The target is a Streptomyces protein annotated as Suppressor of fused (SUFU), and the sequence here may be just one domain of it. Its binding site spans helices, short strands and loops, mixing greasy patches with charged side chains.

Target sequence: MFQSQRRRQAIAGVETHVRGFFAGHAVTVDDFDLGFGRRAAVPGLRILTVSPGPRADSWAYVTAGCWSTAESNGHGLEFVLTAPARDDRFADLLAMTAYYHASHRLDLGHSLPIGEPWLAGSPCDHLLVSLPYLHGPGLEQCPLPDGHARILWVLPVTAAEMAYRREHGHEALEQLFDEQAFVPTDPLRPSVA

The starting design was a minibinder of 63 residues in three helices: MKREEADTEEQFARDFARLRELARRLGVDPSDIAGMVAILQAWIVVGLTEEEVEREARRYQRR

Predicted starting complex, target first:
Amino acid sequence: MFQSQRRRQAIAGVETHVRGFFAGHAVTVDDFDLGFGRRAAVPGLRILTVSPGPRADSWAYVTAGCWSTAESNGHGLEFVLTAPARDDRFADLLAMTAYYHASHRLDLGHSLPIGEPWLAGSPCDHLLVSLPYLHGPGLEQCPLPDGHARILWVLPVTAAEMAYRREHGHEALEQLFDEQAFVPTDPLRPSVA
Amino acid sequence: MKREEADTEEQFARDFARLRELARRLGVDPSDIAGMVAILQAWIVVGLTEEEVEREARRYQRR
Repeated sequence: MFQSQRRRQAIAGVETHVRGFFAGHAVTVDDFDLGFGRRAAVPGLRILTVSPGPRADSWAYVTAGCWSTAESNGHGLEFVLTAPARDDRFADLLAMTAYYHASHRLDLGHSLPIGEPWLAGSPCDHLLVSLPYLHGPGLEQCPLPDGHARILWVLPVTAAEMAYRREHGHEALEQLFDEQAFVPTDPLRPSVA
Repeated sequence: MKREEADTEEQFARDFARLRELARRLGVDPSDIAGMVAILQAWIVVGLTEEEVEREARRYQRR
């Protein structure tokens, strides 16, 4: 099977999976095969923007194109970010994640130290690759014609939360999130640590 | 704790510190995530030199 056909089939497979999981939601697709210069680092990268609907009263952004660029032996990743409101910067954050993943393979538990809050008033200056607990394995597990993608959650977090996790472990951080009365997907939420 | 995890975190920190420094020199605000993505793609993923990145950034900004 030609590389371009394999890539197109994988991207379509991710889109079909996401549309099926979010049945009844409006989905828009934007190209993020960004051309800074004449080359594409993640060929065919698209970001699916899922509006609120029957499954969730939140927005979701999902990559399609990371698996076809960075898979190994049929196993690879795509990424989802969930937010309470639409903001094009969430798609841009996922594009950043996808492009970095093409160069330095990301995995569950990795964090990207952006180093500056990307929204005014937000304490979040890191992205954490996590299991998509809000949507569960029905979204996470994405079978493809030539393999399998895991759709992992990209969660905005704070430097203090990452320091806490480093000192006390991931389960301890999850406990702090569980004890707070806020939605962990809200990028304007206060730090739990 | 683990040496491999610490090395990975250090690599990510170095890459993003360099990305922020390059963006600052190019006049790209760190909160302009789309601009930061364009620089990341060109510099780290494609492997362009800083001069090449500056040339491409000027073409991008003219649109």

All structures and binding outcomes here were computed, and none was measured. Each design was made from the best so far, called the working design. Three-letter names such as Tyr100 refer to the target unless marked as the binder's.

## Design 1: positions 20, 34 and 56

Mutating arginine 20 to threonine, alanine 34 to tyrosine and glutamate 56 to proline made the binder far inferior to the working design in predicted binding. No reliable pose emerged. The arginine had hydrogen-bonded to the backbone of Pro113 and Ile114, which threonine is probably too short to reach. Proline could also have disrupted the third helix, so the blame cannot be assigned.

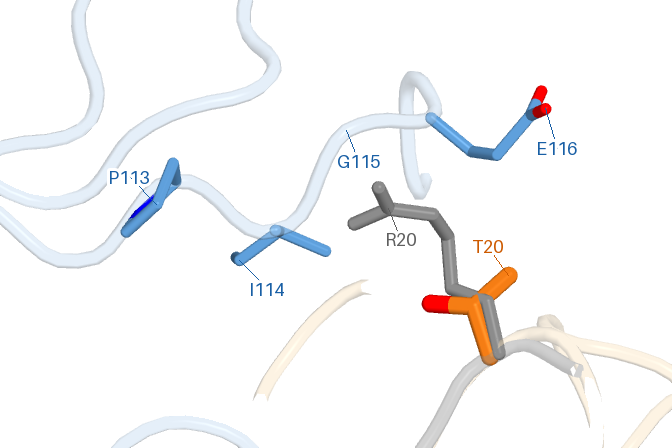
Arginine 20 to threonine near Pro113 and Ile114, overlaid on the earlier pose, with the old side chain gray, the new one orange and target residues blue. Each close-up shows one of several predicted models, with close polar atoms joined by dashes; the text goes by what most predictions agree on, which may be fewer bonds.

## Design 2: position 16

The phenylalanine 16 to lysine mutation severely compromised predicted affinity and left the binder without a convincing placement. The ring had nestled against Met96, Tyr100, Leu112 and Pro113, a hydrophobic patch that likely cannot accommodate a buried charge.

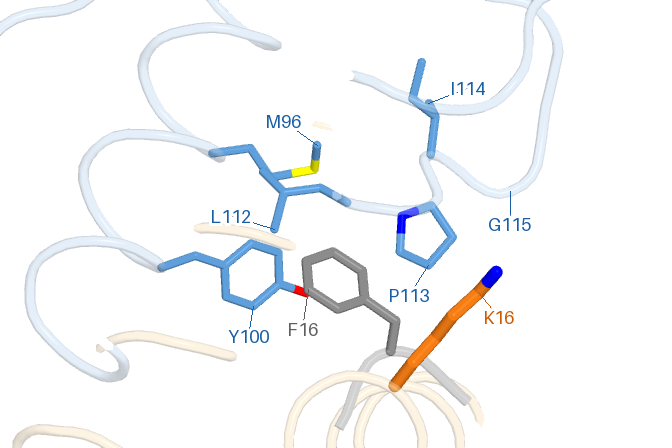
Phenylalanine 16 to lysine among Met96, Tyr100, Leu112 and Pro113.

## Design 3: positions 11, 12 and 46

The predicted affinity conferred by glutamine 11 to glutamate, phenylalanine 12 to tyrosine and valine 46 to leucine exceeded that of the working design. The glutamate hydrogen-bonded to His104, which glutamine had only grazed, as did the binder's Asp15. The tyrosine kept the old ring's packing, reached His104 and added a hydrogen bond to His110. The leucine's backbone bonded to Arg39. Any of these might have helped, and all three mutations were carried forward.

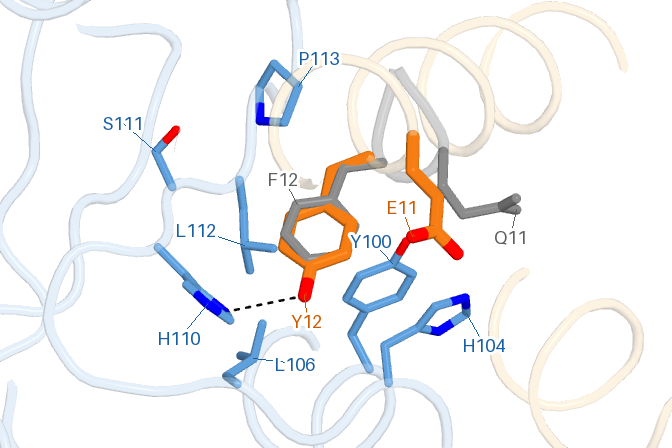
Phenylalanine 12 to tyrosine and glutamine 11 to glutamate beside Tyr100, His104 and His110.

## Design 4: positions 2, 5 and 11

Changing lysine 2 to leucine, glutamate 5 to lysine and glutamate 11 to tyrosine left modelled binding far weaker. Positions 2 and 5 had no stable contacts before or after, and the tyrosine still bonded to His104. Elsewhere, the binder's Glu9 lost its salt bridge to Arg166 and its Leu46 lost the bond to Arg39. The new lysine may have been unwelcome near the target's arginines.

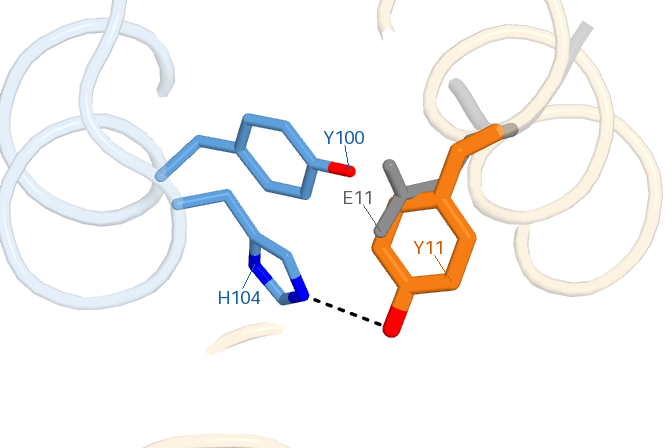
Glutamate 11 to tyrosine next to Tyr100 and His104.

## Design 5: positions 6 and 30

The alanine 6 to valine and proline 30 to aspartate mutations sharply reduced predicted affinity, with no trustworthy pose. The alanine had made no lasting contact, while the proline had rested on Glu116. Repulsion between aspartate and that glutamate is a plausible cause.

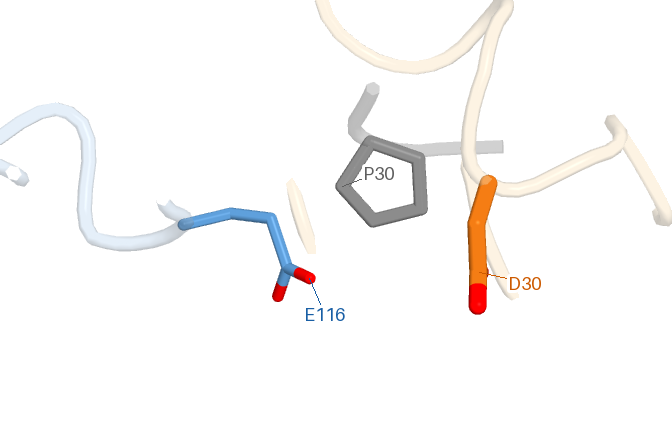
Proline 30 to aspartate near Glu116, overlaid on the earlier pose.

## Design 6: positions 5, 16 and 37

The computed affinity with glutamate 5 to arginine, phenylalanine 16 to isoleucine and valine 37 to isoleucine trailed far behind the working design's. The binder could not be placed with confidence. Isoleucine may have filled the flat ring's space poorly at position 16, or crowded Ala95, Met96 and Tyr99 at position 37.

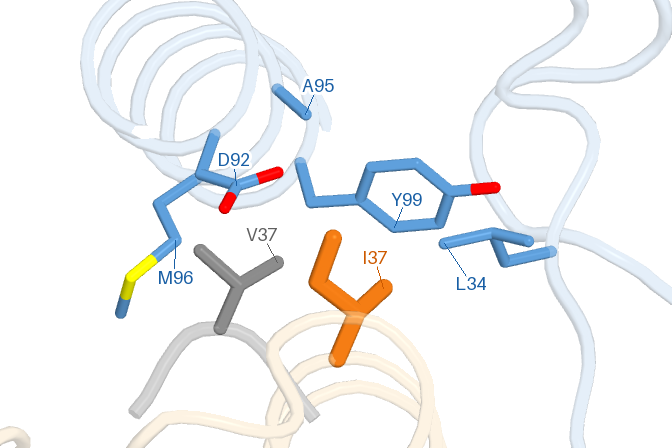
Valine 37 to isoleucine facing Ala95, Met96 and Tyr99.

## Design 7: position 37

Mutating valine 37 to alanine gave a binder predicted to be superior to the working design. The alanine gave up contact with Ala95 but still touched Met96 and Tyr99. A smaller side chain presumably let the second helix settle more comfortably against the target. The mutation was kept.

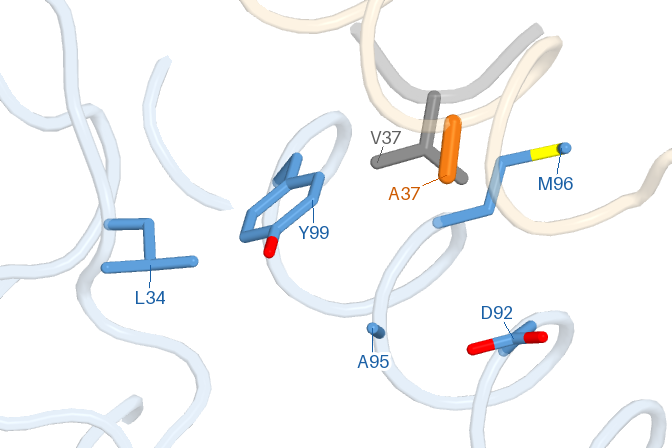
Valine 37 to alanine facing Ala95, Met96 and Tyr99.

## Design 8: positions 16, 33 and 46

Together, phenylalanine 16 to tryptophan, isoleucine 33 to phenylalanine and leucine 46 to glutamate left predicted affinity about the same. Tryptophan held most of the hydrophobic patch but lost Tyr100. The new phenylalanine traded Trp118 for Met96, Ile114 and Glu116, while the glutamate bonded to the backbone of Arg38 and Arg39 and gave up packing on Phe36, Ala40 and Ala41. Gains and losses may have cancelled, and the working design stayed.

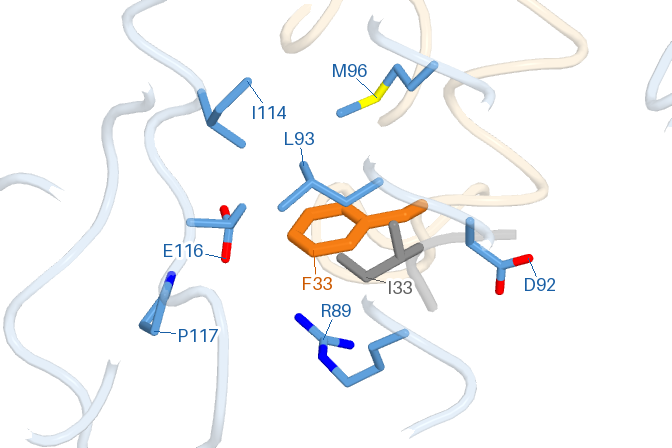
Isoleucine 33 to phenylalanine among Leu93, Met96, Ile114 and Glu116.

## Design 9: positions 16 and 33

The predicted affinity from phenylalanine 16 to leucine and isoleucine 33 to proline fell far short of the working design's. Leucine reached only Pro113 and Ile114, abandoning Met96, Tyr100 and Leu112, and proline lost Trp118. The binder's Tyr12 also came away from His110, suggesting that thinner hydrophobic packing loosened the neighboring interface.

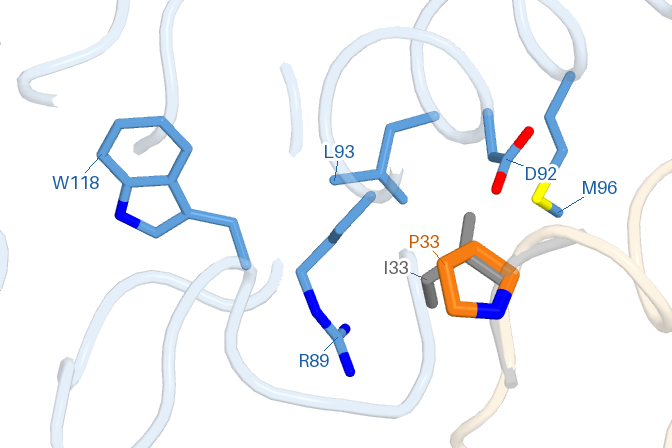
Isoleucine 33 to proline near Arg89, Leu93 and Trp118.

## Design 10: positions 15 and 40

Changing aspartate 15 to glutamine and leucine 40 to valine made the binder far inferior in modelled binding. Glutamine kept the hydrogen bond to His104 but lost the one to Tyr100. Valine still touched Met96 and Tyr100 and added Tyr99, while the binder's Arg20 let go of Pro113. These shifts only partly explain so large a drop.

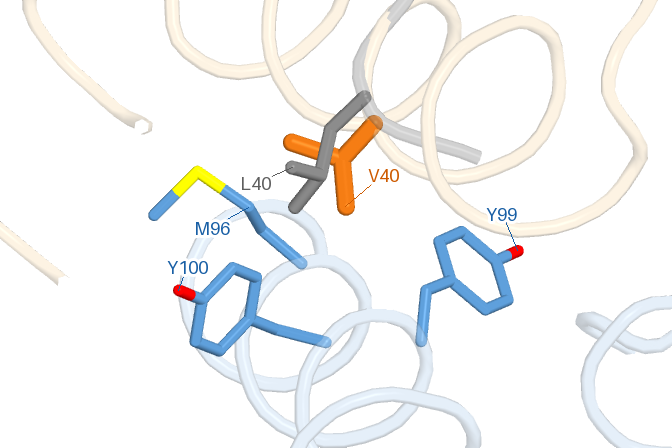
Leucine 40 to valine against Met96, Tyr99 and Tyr100.

## Design 11: positions 20, 42 and 44

The arginine 20 to glycine, alanine 42 to isoleucine and isoleucine 44 to phenylalanine mutations lowered predicted affinity. Position 42 stayed on Phe36, and the new ring extended from Tyr100 to Ser103 and His104. Glycine, however, forfeited the arginine's hydrogen bonds to Pro113 and Ile114 and may have destabilized the first helix.

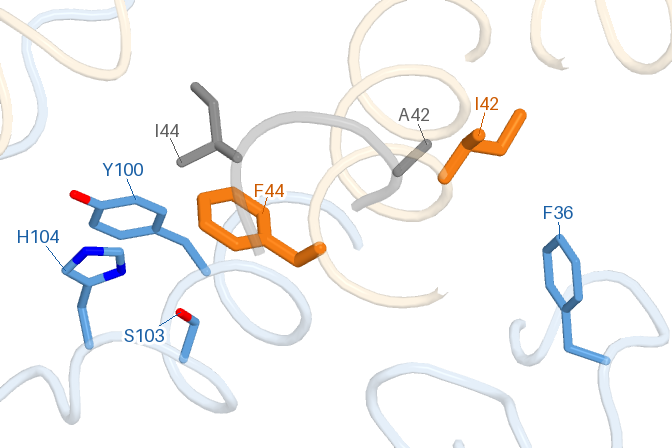
Isoleucine 44 to phenylalanine and alanine 42 to isoleucine near Phe36, Tyr100 and His104, with the old binder overlaid on the new pose.

## Design 12: position 12

The computed affinity after tyrosine 12 to phenylalanine roughly equalled that of the working design, which was retained. Hydrogen bonds to His104 and His110 vanished, but the ring still lay against both, along with Tyr100, Leu106 and Leu112. The ring therefore seemed to matter more than the hydroxyl, and the gain in design 3 probably owed more to the other mutations.

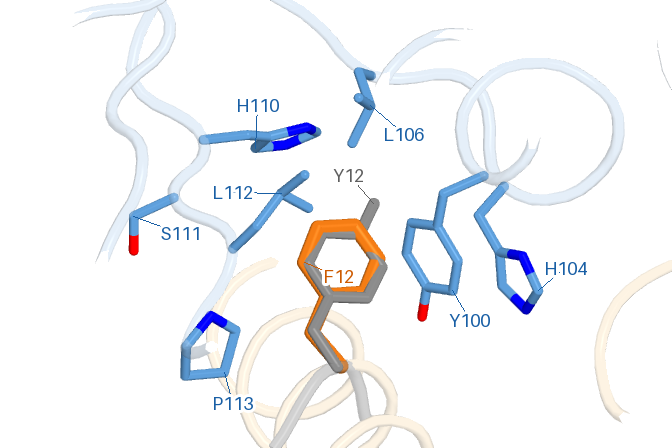
Tyrosine 12 to phenylalanine among Tyr100, His104, Leu106 and His110.

## Design 13: positions 37 and 40

Mutating alanine 37 to methionine and leucine 40 to phenylalanine made predicted binding far poorer, and no dependable pose remained. Both original side chains had pressed against the helix carrying Met96, Tyr99 and Tyr100. The added bulk probably did not fit, in keeping with the preference for alanine over valine at position 37.

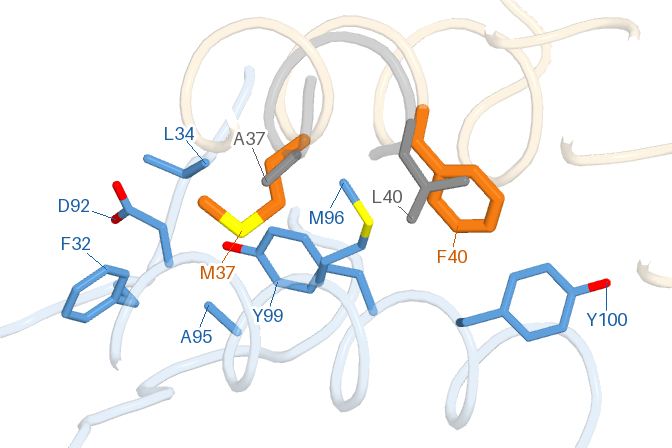
Alanine 37 to methionine and leucine 40 to phenylalanine facing Met96, Tyr99 and Tyr100.

## Design 14: positions 30 and 56

The proline 30 to asparagine and glutamate 56 to tyrosine mutations boosted predicted affinity. Where proline had leaned on Glu116, asparagine hydrogen-bonded to the backbone of Ile114 and Gly115, although the binder's Arg20 lost its own bond to Ile114. The binder's Ser31 gained a backbone bond with Pro117 and touched Trp118. Tyrosine, like the glutamate, met Phe36, but offered an aromatic partner. Either mutation could have driven the gain, and both were carried forward.

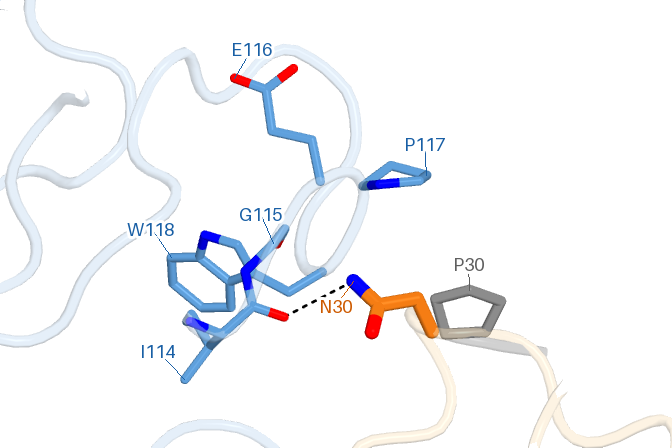
Proline 30 to asparagine beside Ile114, Gly115, Glu116 and Pro117.

## Design 15: positions 8, 16 and 37

The predicted affinity with threonine 8 to serine, phenylalanine 16 to tyrosine and alanine 37 to glutamine lagged far behind the working design's. No credible pose was found. The threonine had touched His110, but the likelier problems were a hydroxyl in the greasy patch at position 16 and a long polar side chain squeezed against Met96 and Tyr99.

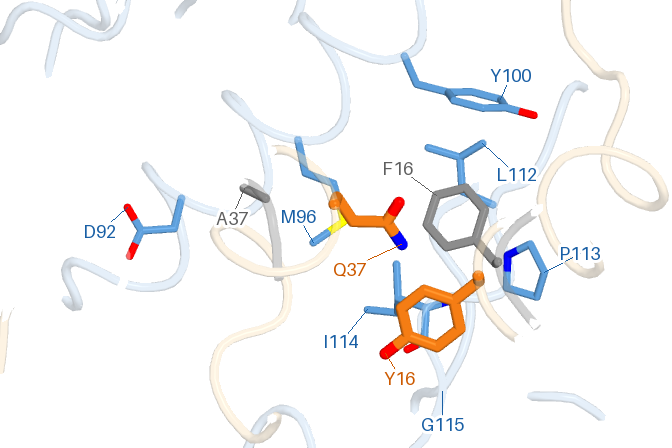
Phenylalanine 16 to tyrosine and alanine 37 to glutamine near Met96, Tyr100 and Leu112, overlaid on the earlier pose.

## Design 16: position 48

Changing leucine 48 to glutamate made the binder inferior to the working design in predicted binding. It traded packing on Phe36 for a salt bridge with Arg39, and the binder's Leu46 slipped off Ala40 and Ala41. The ion pair apparently did not repay the lost hydrophobic contact.

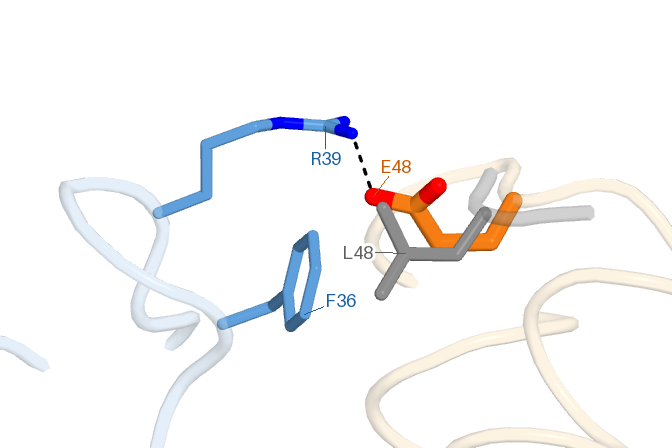
Leucine 48 to glutamate near Phe36 and Arg39.

## Design 17: positions 12, 45 and 59

The tyrosine 12 to phenylalanine, valine 45 to leucine and arginine 59 to tyrosine mutations weakened modelled affinity. Position 12 lost His104 and its hydrogen bond to His110, leucine settled on Ala41, and position 59 lost its faint contact with Leu34 and Gly35. The binder's Phe16 also left Met96. Since the first mutation had been neutral alone in an earlier background, the other two were likelier causes.

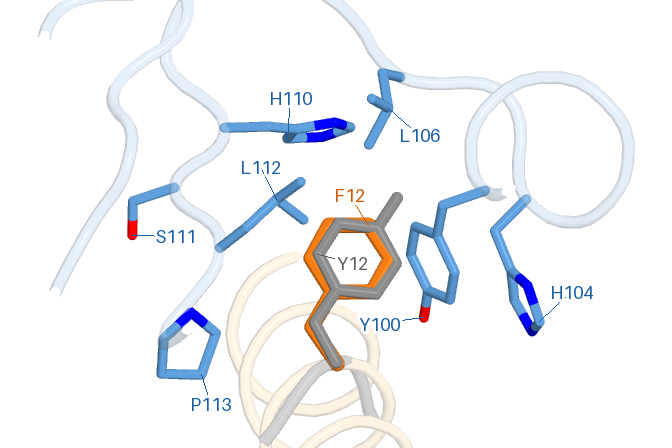
Tyrosine 12 to phenylalanine near Tyr100, Leu106, His110 and Leu112.

## Design 18: positions 45 and 63

The predicted affinity conferred by valine 45 to tyrosine and arginine 63 to lysine was far below the working design's. The bulky tyrosine reached Ala40, Ala41 and Ala102, but may have displaced the binder's Leu46, which lost Arg39. Lysine failed to keep the arginine's salt bridge with Asp92.

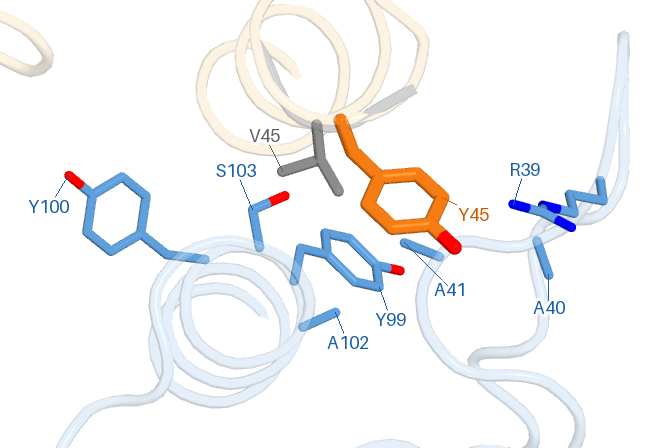
Valine 45 to tyrosine among Arg39, Ala40, Ala41 and Ala102.

## What the target wants

Design 14 was the best overall, with a confidently modelled interface and far better predicted binding than the start. It carried the binder's new Glu11, Tyr12, Asn30, Ala37, Leu46 and Tyr56.

Final sequence: MKREEADTEEEYARDFARLRELARRLGVDNSDIAGMAAILQAWIVLGLTEEEVERYARRYQRR

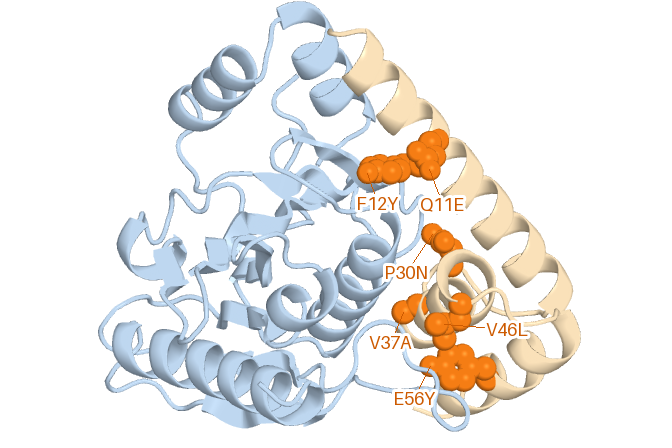
The final complex, with the target pale blue, the binder pale orange and the side chains that differ from the start as orange spheres.

The predictions favor a snug hydrophobic center around Met96, Tyr99, Tyr100 and Leu112. On the binder, that meant phenylalanine at position 16, either phenylalanine or tyrosine at 12, and a small alanine at 37. Isoleucine 33 and leucine 40 completed the packing, while leucine 48 and tyrosine 56 covered Phe36.

Around this center, the favored design placed aspartate 15 by Tyr100 and His104, arginine 20 and asparagine 30 along the backbone from Pro113 to Gly115, and arginine 63 by Asp92. Its glutamates 5 and 9 paired with Arg165 and Arg166. These assignments are less certain, since the positions changed only in combinations, if at all.

The predictions argue most directly against lysine at position 16 and against trading leucine 48 for a charge. More tentatively, they discourage aliphatic side chains or tyrosine at 16, extra bulk at 37, 40 or 45, and an acid at 30.